# Side-chain preferences of a minibinder for a C_GCAxxG_C_C family protein

The starting design was a 68-residue minibinder that laid an N-terminal loop and two helices against a C_GCAxxG_C_C family protein from Clostridia.

Target: MDKVQLAVENFAKKKYNCTQAVVCAFCEDFGLSEVDGFRASEAFGGGMGKMGGVCGAVTGAYIIMGLANCAADLQNPTKSKMETYADVRELTKKFEDMNTSVLCRELKCEKPLRSCPGCVEDAAKLLVEYLEMRKQRQ

Starting design: SDQLSDAELSPEDFEMIRRIKAFDEGEIVLSDEDRARERAFHARVLPRLKELRAERAAREAAGLPPAQ

In silico complex, binder last:
């Protein structure tokens, strides 16, 4: 299944919020069940609980990036931190280049250039690209 | 302002904006045609929005007040 299409269908057909739509399309590849991904993602919709903060589709991508990149070494908790943060900044910049903002309140302005399923599509495409580039990094 | 003015938009652009909002409110179903129209609208208006953002950034760097 095309993961980008699945993320868009999660939002548009299954009525998941933007964050759940992205996370649930990818999370099982990284050992997180769809139900657990769904639960963990709920709070980030509407730019974090409808506060208009960072777009839920983009925060969904951040969750998957963490699952993919975190060393998960509780005895050395900062081992992967700087690499994960750098990757987050790079994906965020790409989304901003595509959509002029990452903020839900700016994306959902009076004259939006992108719909929520469009933002889900864009974030999922960037996430697929990131995960492929990460494989080459190995 | 860093948003498109009404004068910069065609009737077709206003309809696409209306449909984007309707998608986001759950009032209509996403179709392949709607997604293609959105992508075309997005691609056409994005350069103008980037231009407006660049003009705002240049005014802020120069210490000038925001454009009206």
């Amino acid at each position: 299944m095309d993961k980008v299409q699945l993320a868009v269908e999660n939002f548009a057909k299954k009525k998941y919020n933007c964050t759940q739509a992205v996370v649930c399309a990818f999370c099982e590849d990284f050992g997180l069940s769809e139900v657990d991904g769904f639960r963990a993602s709920e709070a980030f919709g509407g730019g974090m609980g409808k506060m208009g903060g960072v777009c839920g589709a983009v925060t969904g991508a951040y969750i998957i990036m963490g699952l993919a990149n975190c060393a998960a070494d509780l005895q050395n908790p900062t081992k992967s931190k700087m690499e994960t943060y750098a990757d987050v900044r790079e994906l965020t910049k790409k989304f901003e280049d595509m959509n002029t903002s990452v903020l839900c309140r700016e994306l959902k302005c009076e004259k939006p250039l992108r719909s929520c399923p469009g933002c889900v599509e864009d974030a999922a495409k960037l996430l697929v690209e990131y995960l492929e580039m990460r494989k080459q990094r190995q | 302002s860093d948003q498109l003015s009404d004068a910069e938009l065609s009737p077709e652009d206003f309809e696409m904006i209306r449909r984007i909002k309707a998608f986001d409110e759950g009032e209509i179903v996403l179709s392949d045609e709607d997604r293609a129209r959105e992508r075309a609208f997005h691609a056409r208006v994005l350069p103008r929005l980037k231009e407006l953002r660049a003009e705002r950034a240049a005014r802020e760097a120069a210490g000038l007040p925001p454009a009206q």

The binder's loop and first helix followed the target from Glu110 to Cys116, while its second helix crossed target Leu113 and Arg114 to reach Asp97 through Thr100. All structures and changes in binding described here were computed, not measured. Each variant was made from the running best. Mutated residues belong to the binder, and their contact partners to the target.

(1) In p.Ser5Ala/p.Glu38Gln, loop residue Ser5 had grazed Lys111, while second-helix Glu38 had formed a salt bridge with Arg114 and hydrogen bonds with Ser115. Following these mutations, predicted binding was greatly reduced. No reliable pose emerged, possibly because glutamine lacks the charge that paired with Arg114.

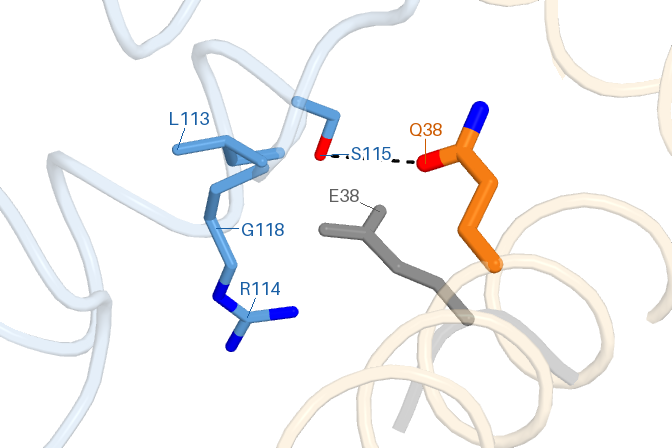
Binder p.Glu38Gln near target Arg114 and Ser115, with the old side chain gray, the new orange and target residues blue. Here and below, any dashes link polar atoms that lie close in one sampled model; the text goes by what most predictions agree on, which may be fewer bonds.

(2) Variant p.Ile20Tyr/p.His42Gln altered both helices. Ile20 had rested against Pro112, Arg114 and Ser115, and His42 had hydrogen-bonded to Asn99 and the Met98 backbone. This binder was a weaker predicted hit than the running best. It could not be placed with confidence, leaving the cause unresolved.

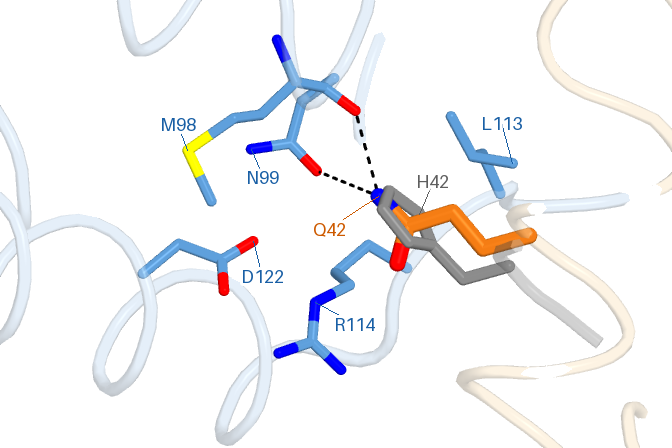
Binder p.His42Gln near target Met98 and Asn99.

(3) On the second helix, p.Glu38Tyr/p.Phe41Ile/p.Lys50Ser replaced partners of Arg114, Leu113 and Asp97, respectively. For predicted binding, the combination was very harmful. The pose was uncertain, and loss of the Glu38 salt bridge may again have contributed.

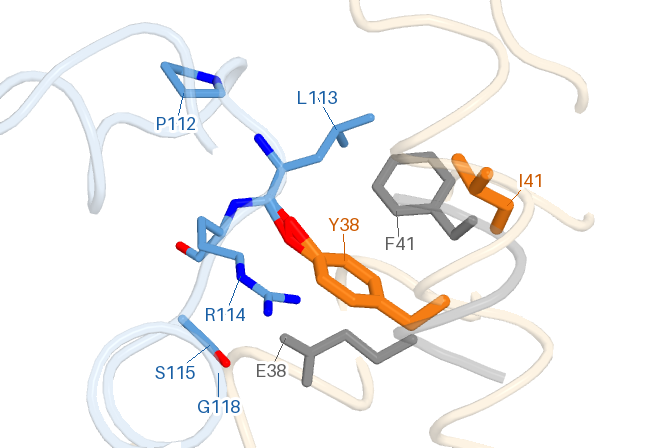
Binder p.Glu38Tyr/p.Phe41Ile near target Leu113, Arg114 and Ser115.

(4) In p.Asp24Ser/p.Arg39Glu, first-helix Asp24 had hydrogen-bonded to the Cys116 backbone, and second-helix Arg39 had paired with Glu121. Judged against the running best, the modelled hold was firmer, and both mutations were carried forward. Ser24 kept the hydrogen bond, binder Glu25 gained a salt bridge with Lys108, and binder Ile20 and Leu30 reached Leu113 and Pro117, respectively. A small neutral serine may have let the helix settle, outweighing repulsion between Glu39 and Glu121, although neither mutation was tested alone.

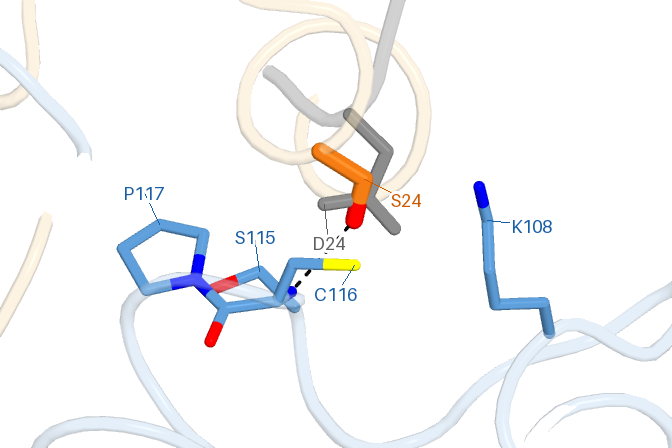
Binder p.Asp24Ser near target Lys108 and Cys116.

(5) The second-helix pair p.His42Trp/p.Leu46Met replaced the histidine bonded to Met98 and Asn99 and a leucine lying against Met98 and Leu113. Following the change, computed binding fell sharply. Trp42 kept only the Met98 hydrogen bond, Met46 shifted to Thr100, and binder Glu25 lost Lys108. The bulkier ring may have displaced the helix.

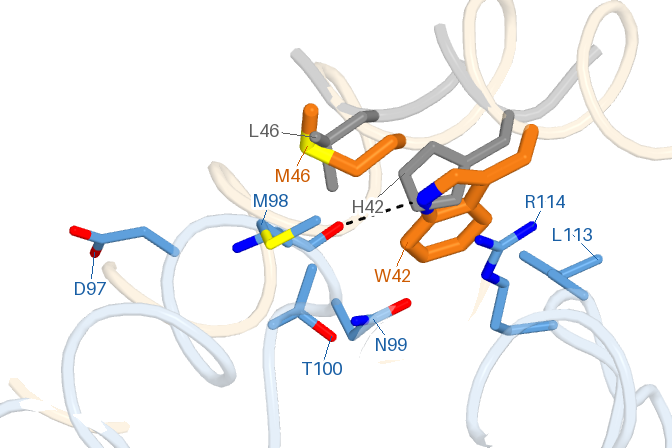
Binder p.His42Trp/p.Leu46Met near target Met98, Asn99 and Thr100.

(6) In p.Phe41Ser/p.Lys50Arg/p.Arg53Met, all on the second helix, Phe41 had covered Leu113, while Lys50 and Arg53 had hydrogen-bonded to the Asp97 backbone and Thr100, respectively. The result was a much weaker predicted hit. Ser41 and Arg50 scarcely reached their partners, and Met53 offered Thr100 only packing, suggesting combined nonpolar and polar losses.

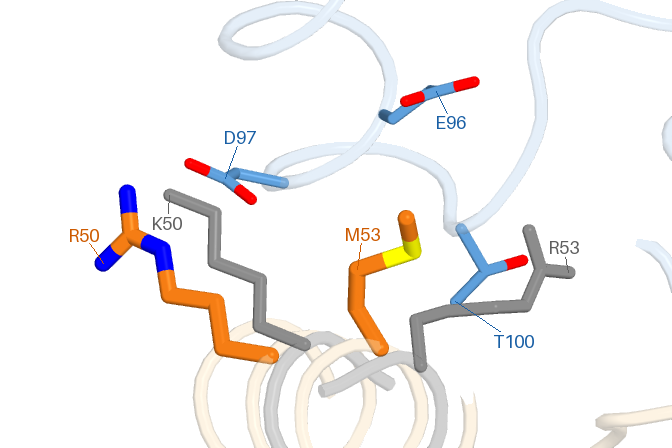
Binder p.Lys50Arg/p.Arg53Met near target Asp97 and Thr100, with the old binder superimposed on the new pose.

(7) Variant p.Gln3Glu/p.Arg35Tyr/p.His42Trp changed a loop contact with Cys109, the second-helix arginine bonded to Gln5 and Glu121, and the histidine beside Asn99. For modelled binding, this was severely harmful. No dependable pose was obtained, though tyrosine could not have reproduced the Glu121 salt bridge.

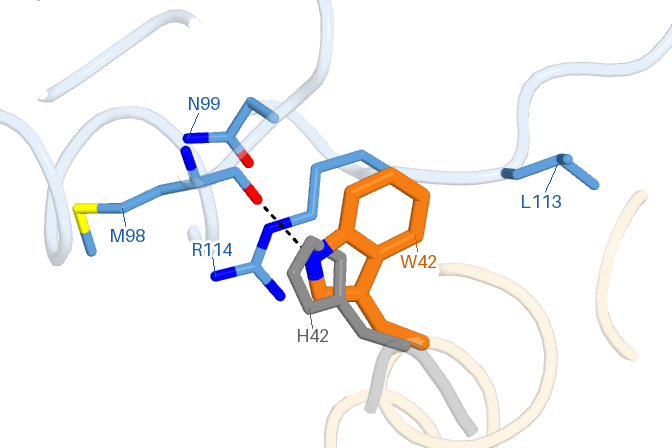
Binder p.His42Trp near target Met98 and Asn99.

(8) In p.Leu4Phe/p.Arg53Phe, loop residue Leu4 had made a backbone hydrogen bond with Lys111, and second-helix Arg53 had bonded to Thr100. The predicted hold was far looser than that of the running best. Phe4 kept its bond and reached Leu113, Phe53 lay against Thr100, Ser101 and Glu106, and binder Leu46 lost Leu113. The polar patch around Thr100 may have suited an aromatic ring poorly.

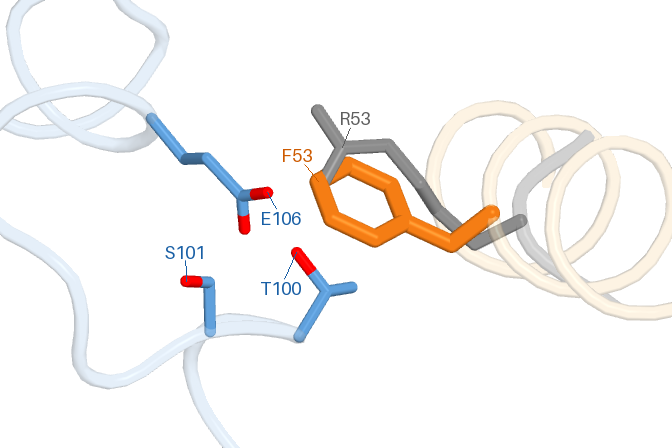
Binder p.Arg53Phe near target Thr100, Ser101 and Glu106.

(9) The loop mutation p.Asp6Asn replaced an aspartate salt-bridged to Lys111. Following it, predicted binding was essentially unaltered, and the running best was retained. Asn6 hydrogen-bonded to the same lysine, so a neutral polar partner apparently sufficed.

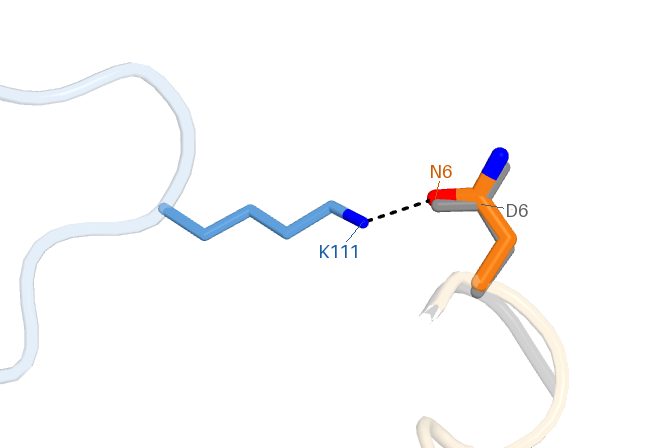
Binder p.Asp6Asn beside target Lys111.

(10) Mutation p.Ile17Asp changed a first-helix residue that had leaned on Lys111. This binder was a far weaker predicted hit, with no trustworthy pose. Isoleucine probably supplied nonpolar contact with the lysine's hydrocarbon stem, which a short carboxylate could not replace despite its complementary charge.

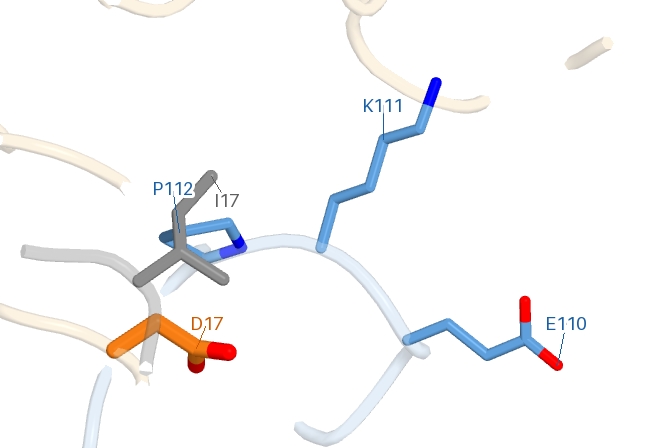
Binder p.Ile17Asp near target Glu110, Lys111 and Pro112.

(11) In p.Leu9Trp/p.Glu38His, loop residue Leu9 had touched Lys111, and Glu38 had linked the second helix to Arg114 and Ser115. For computed binding, the pair was very harmful. Placement was unreliable, and either the bulk of tryptophan or the missing carboxylate could have been responsible.

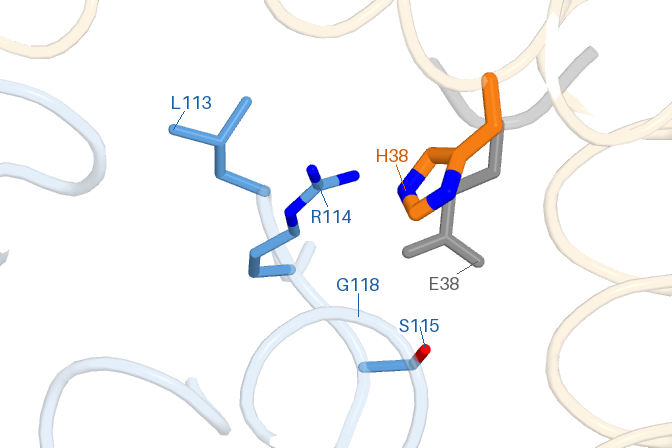
Binder p.Glu38His near target Arg114 and Ser115.

(12) Mutation p.Ser24Asn exchanged the first-helix serine bonded to the Cys116 backbone. Judged against the running best, the modelled hold was looser. Asn24 preserved that bond, but binder Glu25 lost Lys108, and binder Ile20 and Val45 lost Leu113. Because asparagine is also neutral, size seemed to matter here.

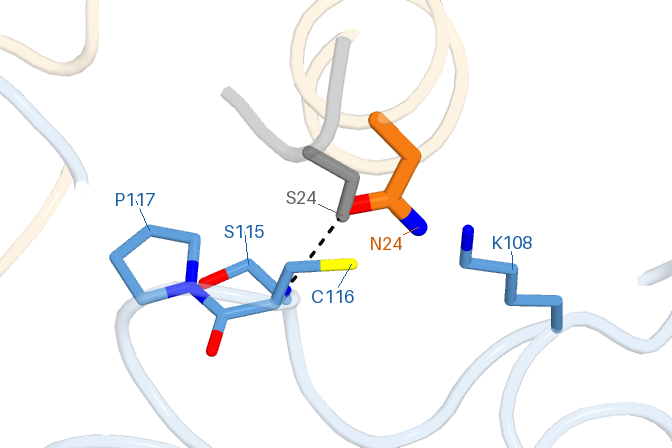
Binder p.Ser24Asn near target Lys108 and Cys116.

(13) In p.Phe23Ala, the original first-helix ring had rested on Ser115 and Pro117. Following the mutation, predicted binding was enhanced, and the variant became the running best. Ala23 still touched Pro117, binder Gly26 gained a backbone hydrogen bond with Lys15, and binder Val29 met Ala12. Although some contacts lapsed, including that of binder Leu30 with Pro117, removing the ring may have let the loop between the helices approach the target.

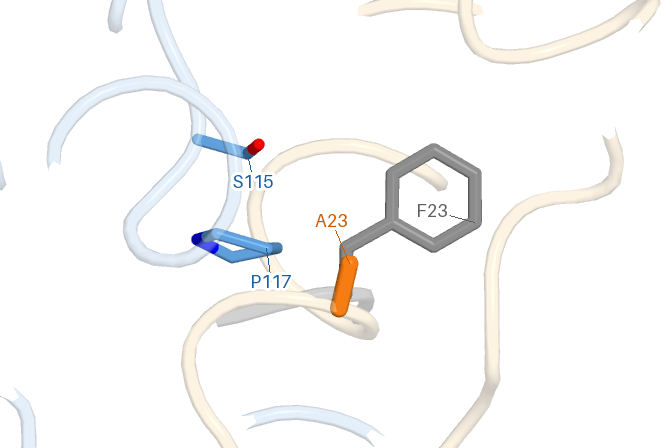
Binder p.Phe23Ala near target Ser115 and Pro117.

(14) Spanning both helices, p.Ser24Asp/p.Glu38Tyr/p.Leu49Lys replaced partners of Cys116, Arg114 and Leu113, respectively. The binder was a much weaker predicted hit. Asp24 kept its hydrogen bond and Lys49 touched Thr100 and Leu113, but Tyr38 merely lay against Arg114, and binder Glu25 lost Lys108. Losing the salt bridge and Ser115 hydrogen bonds at position 38 was a plausible contributor.

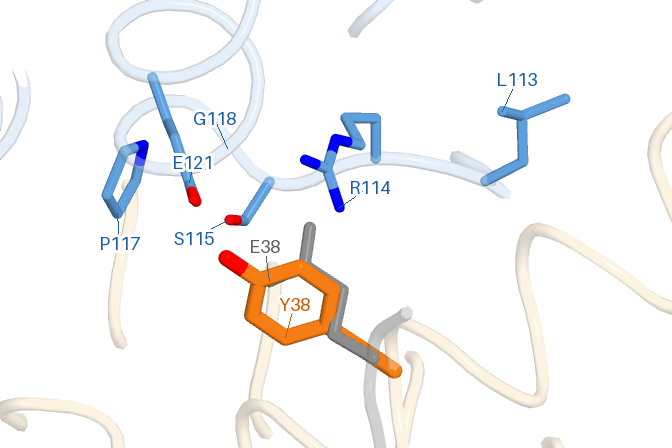
Binder p.Glu38Tyr near target Arg114 and Ser115.

(15) In p.Ser5Thr/p.Val45His/p.Leu49Gln, loop residue Ser5 had brushed Lys111, while on the second helix Val45 had hardly reached Leu113 and Leu49 had rested against it. For predicted binding, the set was beneficial, and it was carried forward. His45 packed against Leu113, Gln49 spanned Thr100 and Leu113, and Thr5 remained peripheral. Binder Gln3 gained hydrogen bonds to the Glu110 and Lys111 backbones, while binder Leu46 lost Leu113. The new helix residues perhaps suited this partly polar surface, but no mutation was isolated.

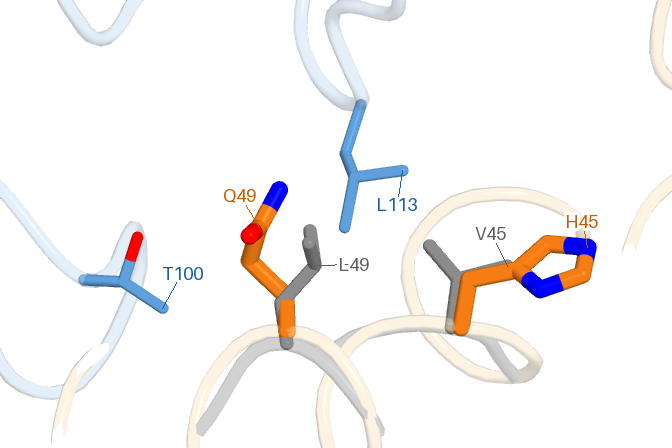
Binder p.Val45His/p.Leu49Gln near target Thr100 and Leu113.

(16) Variant p.Thr5Gln/p.Glu39Asn changed the loop's marginal Lys111 contact and the second-helix glutamate near Glu121. Its computed hold was neither appreciably firmer nor looser, and it was not retained. Gln5 stayed marginal, and Asn39 hydrogen-bonded to Arg114. Relieving the like-charge pairing brought no evident gain, suggesting that it had cost little.

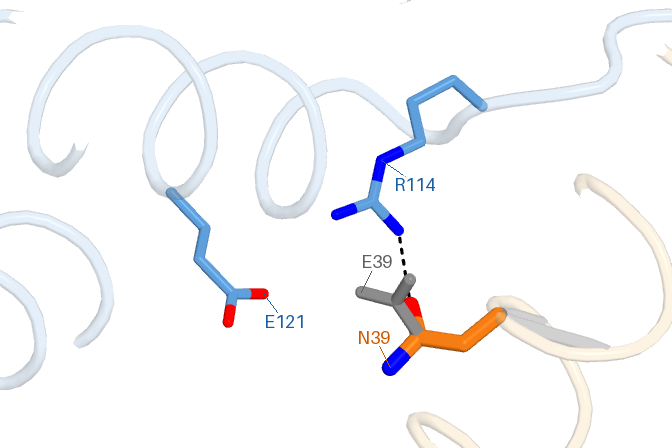
Binder p.Glu39Asn near target Arg114 and Glu121.

(17) Mutation p.Phe41Glu replaced the second-helix ring covering Leu113. Following it, predicted binding was reduced. Glu41 made no persistent target contact, and although binder Ile20 reached Leu113, this apparently did not make up for the lost hydrophobic cover.

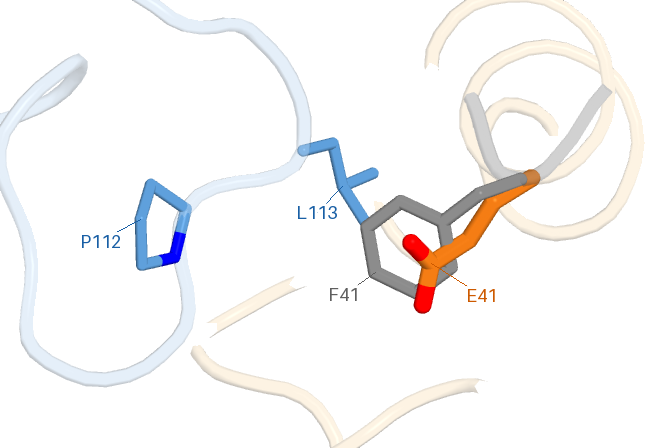
Binder p.Phe41Glu near target Pro112 and Leu113.

Variant 15 was the best overall and was predicted to bind far better than the start, with a confidently modelled interface. It carried p.Ser5Thr/p.Phe23Ala/p.Asp24Ser/p.Arg39Glu/p.Val45His/p.Leu49Gln.

Final design: SDQLTDAELSPEDFEMIRRIKAASEGEIVLSDEDRAREEAFHARHLPRQKELRAERAAREAAGLPPAQ

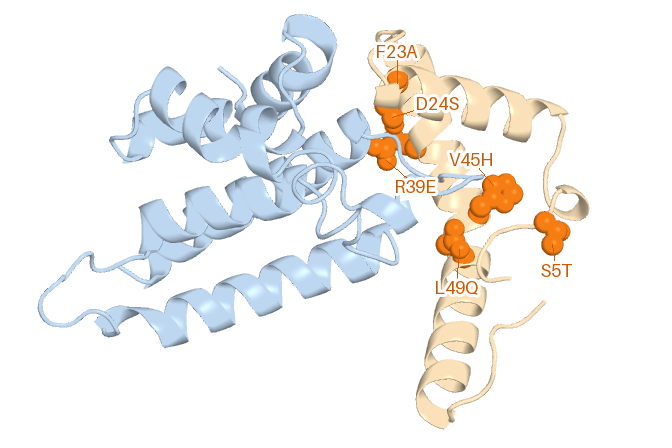
The final complex, with the target pale blue, the binder pale orange and side chains differing from the start as orange spheres.

The predictions favored nonpolar cover for the target's central loop, most clearly from binder Ile17 on Lys111 and Phe41 on Leu113; an acidic residue at either position was unfavorable. They also favored keeping binder Glu38 against Arg114 and Ser115, His42 against Met98 and Asn99, and Arg53 against Thr100, although that evidence came only from combined mutations. Near target Cys116 and Pro117, small side chains were preferred, with alanine at binder position 23 and serine at 24. Binder His45 and Gln49 suited the edge of target Leu113 as part of a set, while positions 5, 6 and 39 tolerated polar alternatives. The models thus argued against adding bulk at positions 23 and 24, replacing His42 with tryptophan, or giving up the carboxylate at position 38.